Designing a minibinder against the chemotaxis protein CheW

The site on Methanospirillum CheW posed a problem of mixed chemistry. Isoleucines and prolines offered nonpolar surface across strands, loops and a helix, but charged side chains and exposed backbone groups lay among them. A binder had to cover the former while leaving the latter paired or open to water. The structures and binding effects described here were all computed, and however reasonable they look, none was measured.

Target sequence: MMETATTASEKSRKNRRKRRGTGSVVRKILARGKSGNSVQVVEFKIGKEIFAFDLFDIREVIAGEDITPIPESPPYIKGIIDLRGAITTIIDLKEILHITTNEEAAKNPRIIVLDQMVMGKKIGVLVQDVFSVSTYGSDEIERGEQTTDHTIGDVMIGVIRQHQIEDDAKEKLILWLNIKKIVENIRQNL

Starting binder, 65 residues: MKKMDTVDEYIEWAEKEIKNPKIRERFIKKLEEIKGKSREELIEAVLDAFEENFAVYLIYKKLAQ

This is the structural model for those sequences.
Amino acid sequence: MMETATTASEKSRKNRRKRRGTGSVVRKILARGKSGNSVQVVEFKIGKEIFAFDLFDIREVIAGEDITPIPESPPYIKGIIDLRGAITTIIDLKEILHITTNEEAAKNPRIIVLDQMVMGKKIGVLVQDVFSVSTYGSDEIERGEQTTDHTIGDVMIGVIRQHQIEDDAKEKLILWLNIKKIVENIRQNL
Amino acid sequence: MKKMDTVDEYIEWAEKEIKNPKIRERFIKKLEEIKGKSREELIEAVLDAFEENFAVYLIYKKLAQ
């Protein structure tokens, strides 16, 4: 938890969080480096917007399946699936975030299965596409609410600004969301 | 349109609409666990389901109203 400048000075003191051959990459995740903290996320699409969840909140990503609707459920509860013998509740993230999309936006729908040890429940999130697992440094992230949309802003950790190499003026904005807060908001409104 | 107000109505729904036999069997088992419970017992089941599974919770909550 040392500052970058302190860590540089601390490198002569000790490399206690940075070395370990078996996990030099893992050690970097656990320790602060000179370039600052980095985060790993899963990037996904709803409508025209790109969002991200922390990789550590996610168990896996699966193809969209036939989801069984539950009678009289709220629109953000899409229904249930059988995931390897467990009933898993599927939430529709576009309904949670109140995002209106055109009818053909879901070209490659996916279910982001959340880590039940983190969430306490078996939950998956239906999205319109999943792109990649990516790592971003602190210089690419603006934390805090960066939008006037109060629904998204309530659950936003920040904005990740990805610079596109092929065009210096082009910048991809990724809305980094707190999935724990999203699940808690669902819990409160059920 | 018919509201779903009884355990038997949800069992009928599960039998007709849940196509995956594993999901259907498990959901019916969950519904049968609460059949015949008093209102107080059903509220307890709602609280327990809330900790396990949102889908089961939603149905139990509806049945407790």

At the start, the binder's second helix lay against target I80 to I87, while its fourth reached from target I70 to L190. Each mutant was made from, and compared with, the template, meaning the best design up to that point.

1. F50A/E51Q was predicted to leave binding about the same. In the binder's third helix, F50 had rested on target R187 and made a backbone hydrogen bond to target K121, whereas alanine only grazed them. Binder position 51 was peripheral with either side chain. The ring and the charge seemed dispensable together, and neither substitution was kept from this mutant.

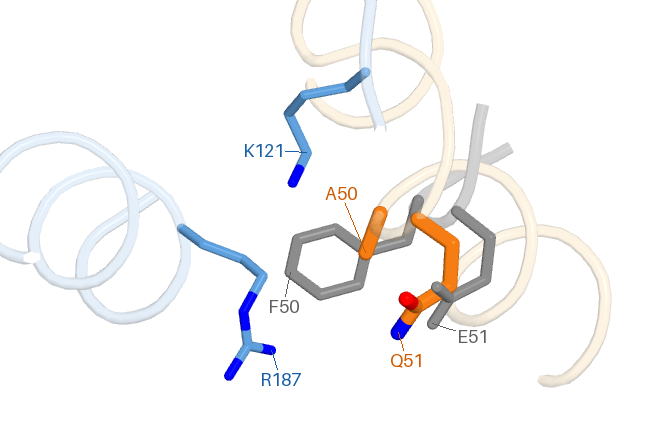
F50A/E51Q near target K121 and R187, with old side chains in gray, new ones in orange and target residues in blue. Throughout, dashed lines are the polar contacts of just the one model drawn; the text goes by what most predictions agree on, which may be fewer bonds.

2. R26M/F50A was predicted to improve binding, and both substitutions entered the template. Binder R26, in the second helix, had touched target G85 and I87 and hydrogen-bonded to the G85 backbone. Methionine retained only the I87 contact, and binder A50 just brushed target K121. An uncharged chain may suit the isoleucine surface better, but neither substitution was tested alone, so the credit belonged to the pair.

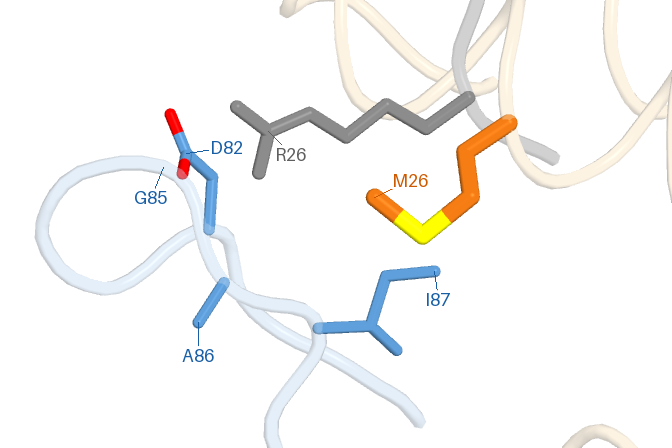
R26M beside target D82, G85, A86 and I87.

3. L58F improved predicted binding and was carried forward. From the binder's fourth helix, leucine had contacted target P74, I77 and L190. Phenylalanine kept these and reached target S73 as well. Aromatic faces pack well against proline, and the larger side chain probably filled this nonpolar patch more fully, though contacts also shifted elsewhere.

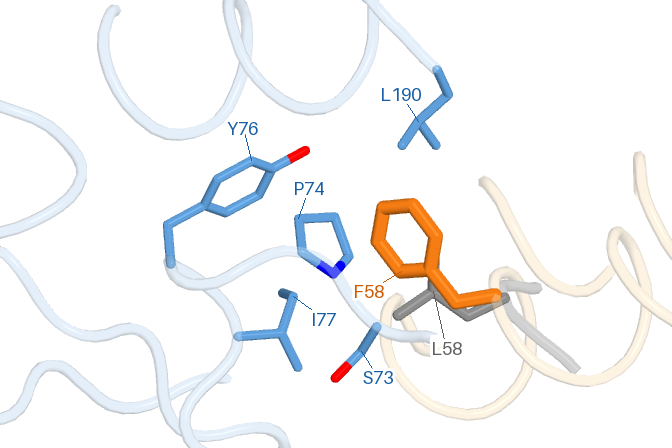
L58F among target S73, P74, Y76, I77 and L190.

4. With E52S, predicted binding hardly changed, and the template stood. Binder E52, in the third helix, had only skimmed target K121 and K122, and serine skimmed K121 alone. Opposite charges were close but formed no salt bridge, so there was probably little to lose.

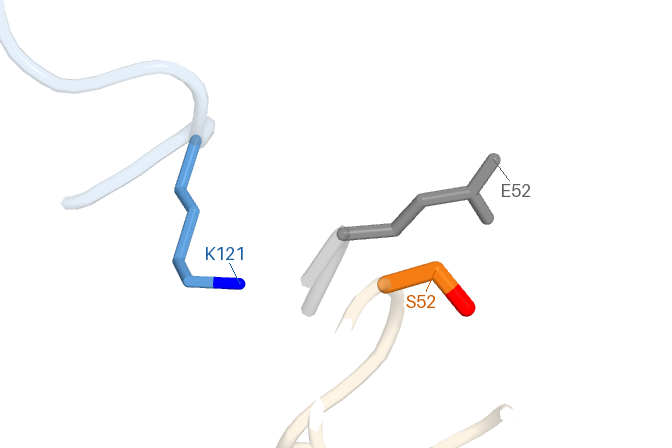
E52S near target K121.

5. A55F was predicted to impair binding severely and was discarded. Binder A55, in the fourth helix, had sat against target T89 and hydrogen-bonded to it through the backbone. Phenylalanine lost both interactions and instead met target I70, I80 and I87. Those partners were chemically suitable, but the ring likely prevented the close approach that the hydrogen bond required.

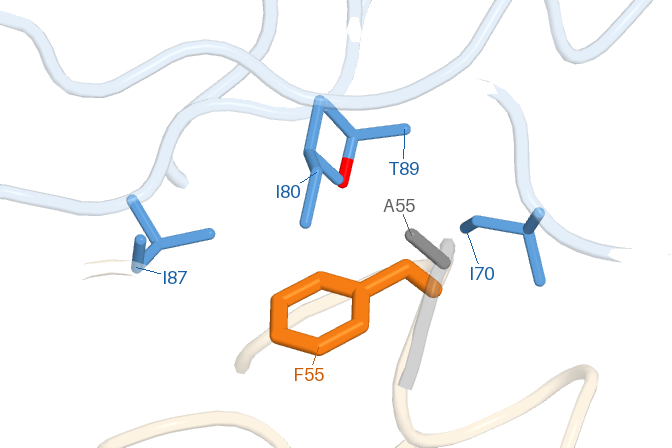
A55F with target I70, I80, I87 and T89.

6. I59F impaired predicted binding and was dropped. One helical turn beyond A55, binder I59 had packed against target I70 and P71, but the ring kept only P71. The loss of I70 suggested that this spot needed a compact aliphatic shape as well as hydrophobicity.

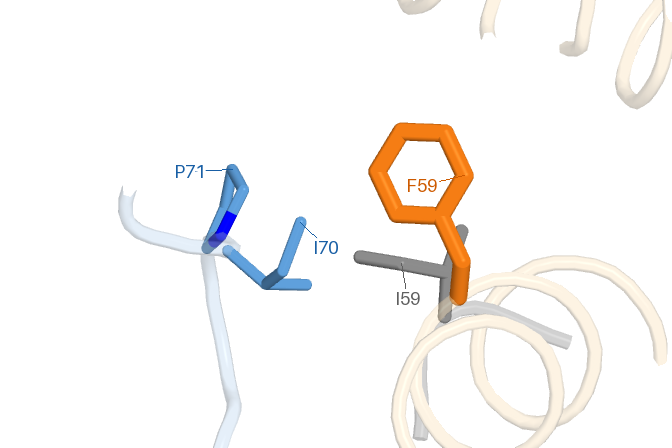
I59F beside target I70 and P71.

7. F27M was predicted to improve binding and joined the template. In the binder's second helix, F27 had leaned on target I70, while methionine made only glancing contact with target I70, I80 and I87. The contacts did not explain the gain, though a flexible chain might have let the surrounding residues settle more comfortably.

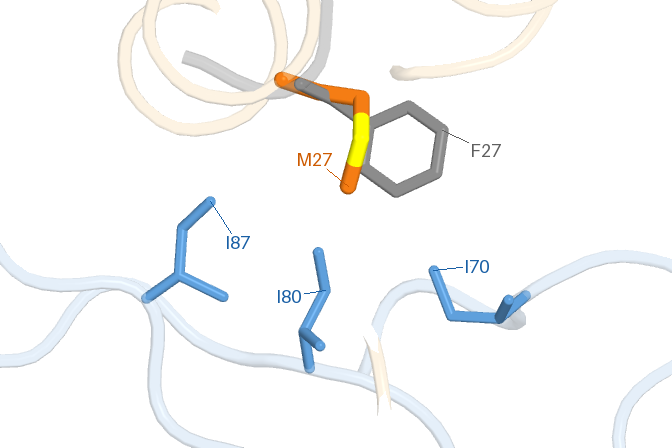
F27M facing target I70, I80 and I87.

8. A50S made no appreciable difference to predicted binding, so alanine stayed. In this template, binder A50 touched target R187, whereas serine lay at the fringe of target K121 and L190. The hydroxyl found no hydrogen-bond partner on the target, consistent with a tolerant edge position.

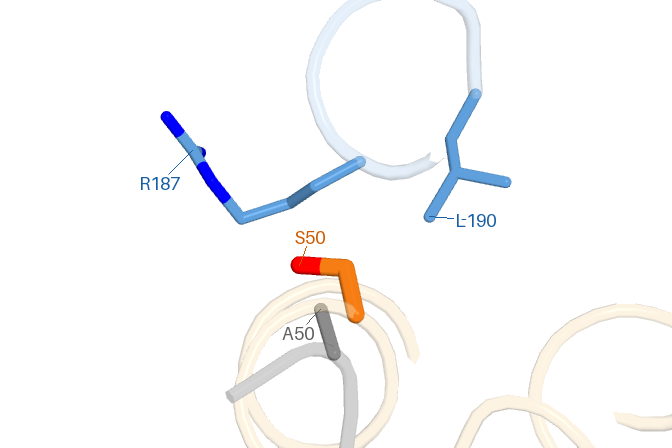
A50S near target R187 and L190.

9. For I59E, the prediction was greatly impaired binding, and isoleucine was retained. Binder I59 had covered target I70, but the mutant could not be placed reliably on the target, so its contacts were unknown. Burying a carboxylate against isoleucine would strip away its water without supplying a partner, a plausible cause of the loss.

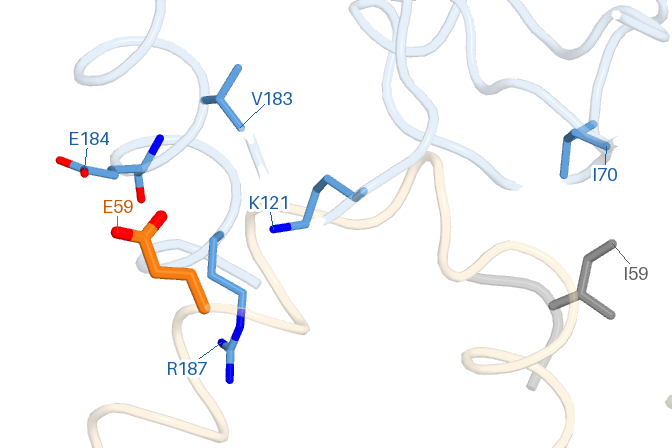
I59E laid onto the earlier design's pose, with target I70, K121, V183, E184 and R187.

10. Y57I left predicted binding essentially unchanged and was not adopted. Both side chains reached from the binder's fourth helix to target L190. Apparently an aliphatic residue could make this contact without tyrosine's ring or hydroxyl.

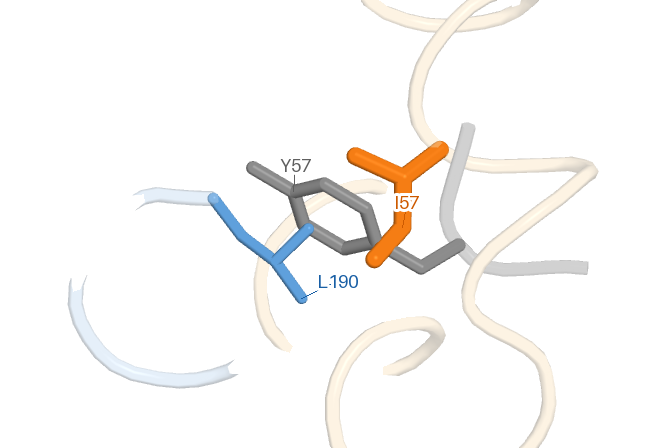
Y57I against target L190.

11. Y57L was predicted to improve binding, and this mutant became the template. Binder L57 met target L190 just as tyrosine and isoleucine had, so that contact did not account for the difference. Leucine favors helices more than either, which may have helped. Farther away, binder Y10 gained a hydrogen bond to the target P71 backbone, while some other contacts disappeared.

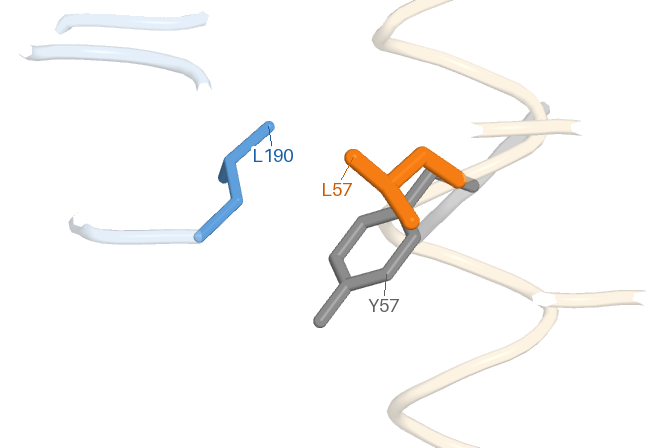
Y57L against target L190.

12. I23L also improved predicted binding and was kept. In the binder's second helix, isoleucine had contacted target D82, A86 and I87. Leucine gave up A86 but added target I80 and I81, and nearby binder M26 gained target D82 and G85. Moving the side-chain branch one carbon outward seemed to give a better fit to these strands.

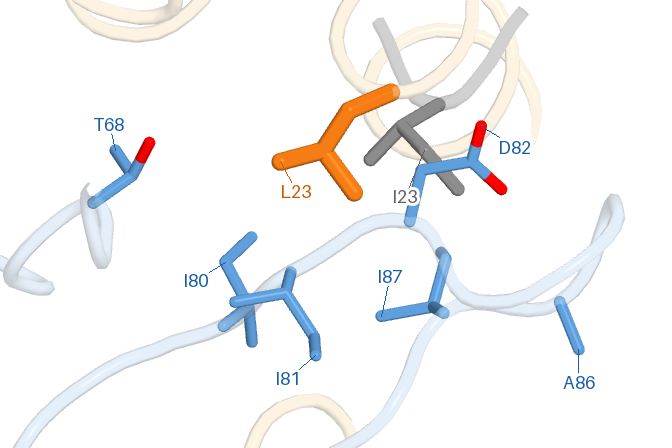
I23L with target T68, I80, I81, D82, A86 and I87.

13. E51R had little effect on predicted binding, and glutamate remained. Binder E51 had been at the margin of target G120, K121 and R187, and arginine stayed marginal to the first two. Tolerance of a charge reversal beside basic residues suggested that this side chain faced mostly water.

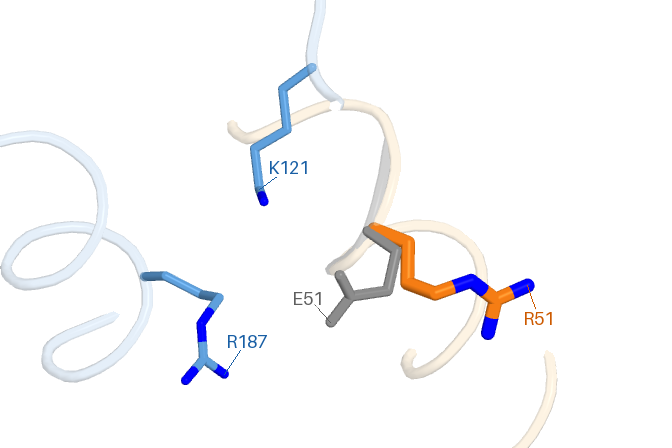
E51R near target K121 and R187.

14. E17P was predicted to impair binding and was set aside. Binder E17, late in the first helix, had scarcely reached target T68, and proline made no consistent contact. Proline lacks the amide hydrogen used in helical hydrogen bonds, so it may have disturbed the binder's fold. The loss of contact between binder M27 and target I87 fitted such an indirect effect.

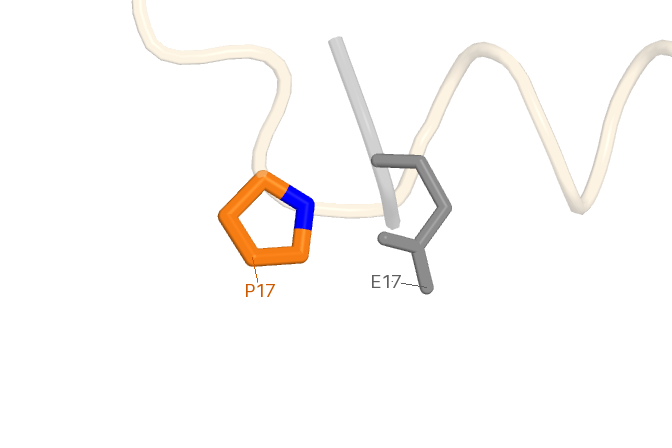
E17P with the old binder laid onto the new pose and no target residue close enough to draw.

15. E52S, tried on the newer template, was again neutral for predicted binding and was not kept. Here binder position 52 hydrogen-bonded to target K122 with either residue. The bond joined backbone to backbone, which probably explained why the side chain mattered so little.

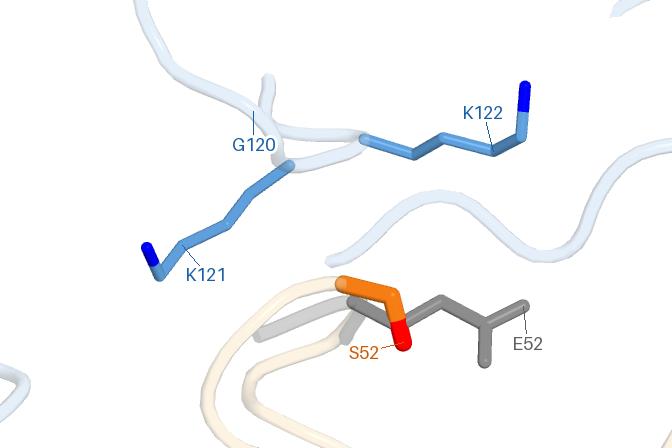
E52S beside target G120, K121 and K122.

16. With L23F, predicted binding was impaired, so leucine stayed. The ring touched the same target residues, I80, I81, D82 and I87, but its neighbors rearranged. Binder I18, M26 and M27 lost target T68, D82 and I87, respectively, while binder W13 gained contacts. The extra bulk probably crowded a space that leucine already filled.

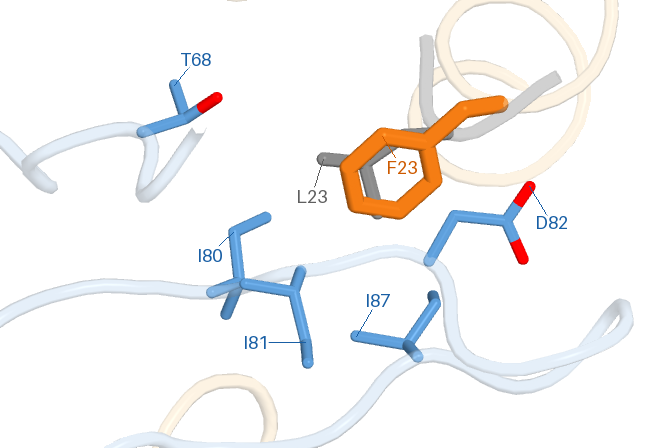
L23F with target T68, I80, I81, D82 and I87.

17. K3Q was predicted to leave binding much as it was, and the template was unchanged. In the binder's N-terminal loop, lysine and glutamine alike only grazed target E72. The lysine had made no salt bridge there, so its charge likely contributed little.

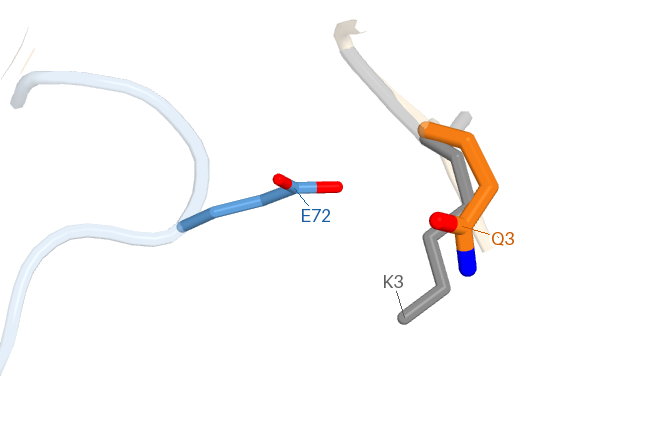
K3Q near target E72.

The best design overall was the mutant from step 12, carrying I23L/R26M/F27M/F50A/Y57L/L58F. It was predicted to bind far better than the starting binder, with a well-defined modelled interface.

Final binder: MKKMDTVDEYIEWAEKEIKNPKLREMMIKKLEEIKGKSREELIEAVLDAAEENFAVLFIYKKLAQ

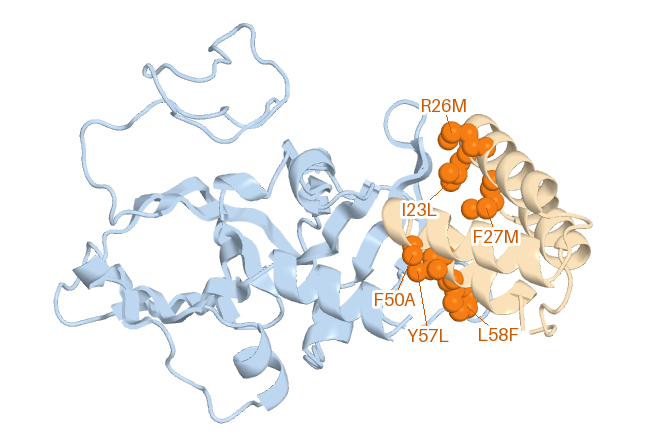
The whole final complex, with the target in pale blue, the binder in pale orange and side chains that differ from the start as orange spheres.

The predictions favored nonpolar side chains sized to each patch. On the binder's fourth helix, that meant a small residue at 55 against target T89, leucine at 57 against L190, an aromatic ring at 58 over P74, and isoleucine at 59 on I70. On the second helix, it meant leucine at 23 across target I80 to D82 and flexible methionine at 27 by I87. Methionine at 26 also fitted, though it was tested only together with F50A.

Other binder residues carried the interface without ever being varied. F54 lay among target T89, K121, I123, V183, I186, R187 and L190, while Y10 and W13 covered target P71. N53 hydrogen-bonded to target I87 and T89, K61 did so to the L190 backbone, and K62 formed a salt bridge with target E72.

Binder positions 3 and 50 to 52 tolerated the polar changes tried but gained nothing from them. The predictions disfavored phenylalanine at binder 23, proline at 17 and a ring at 59, and most strongly a bulky side chain at 55 or a negative charge at 59.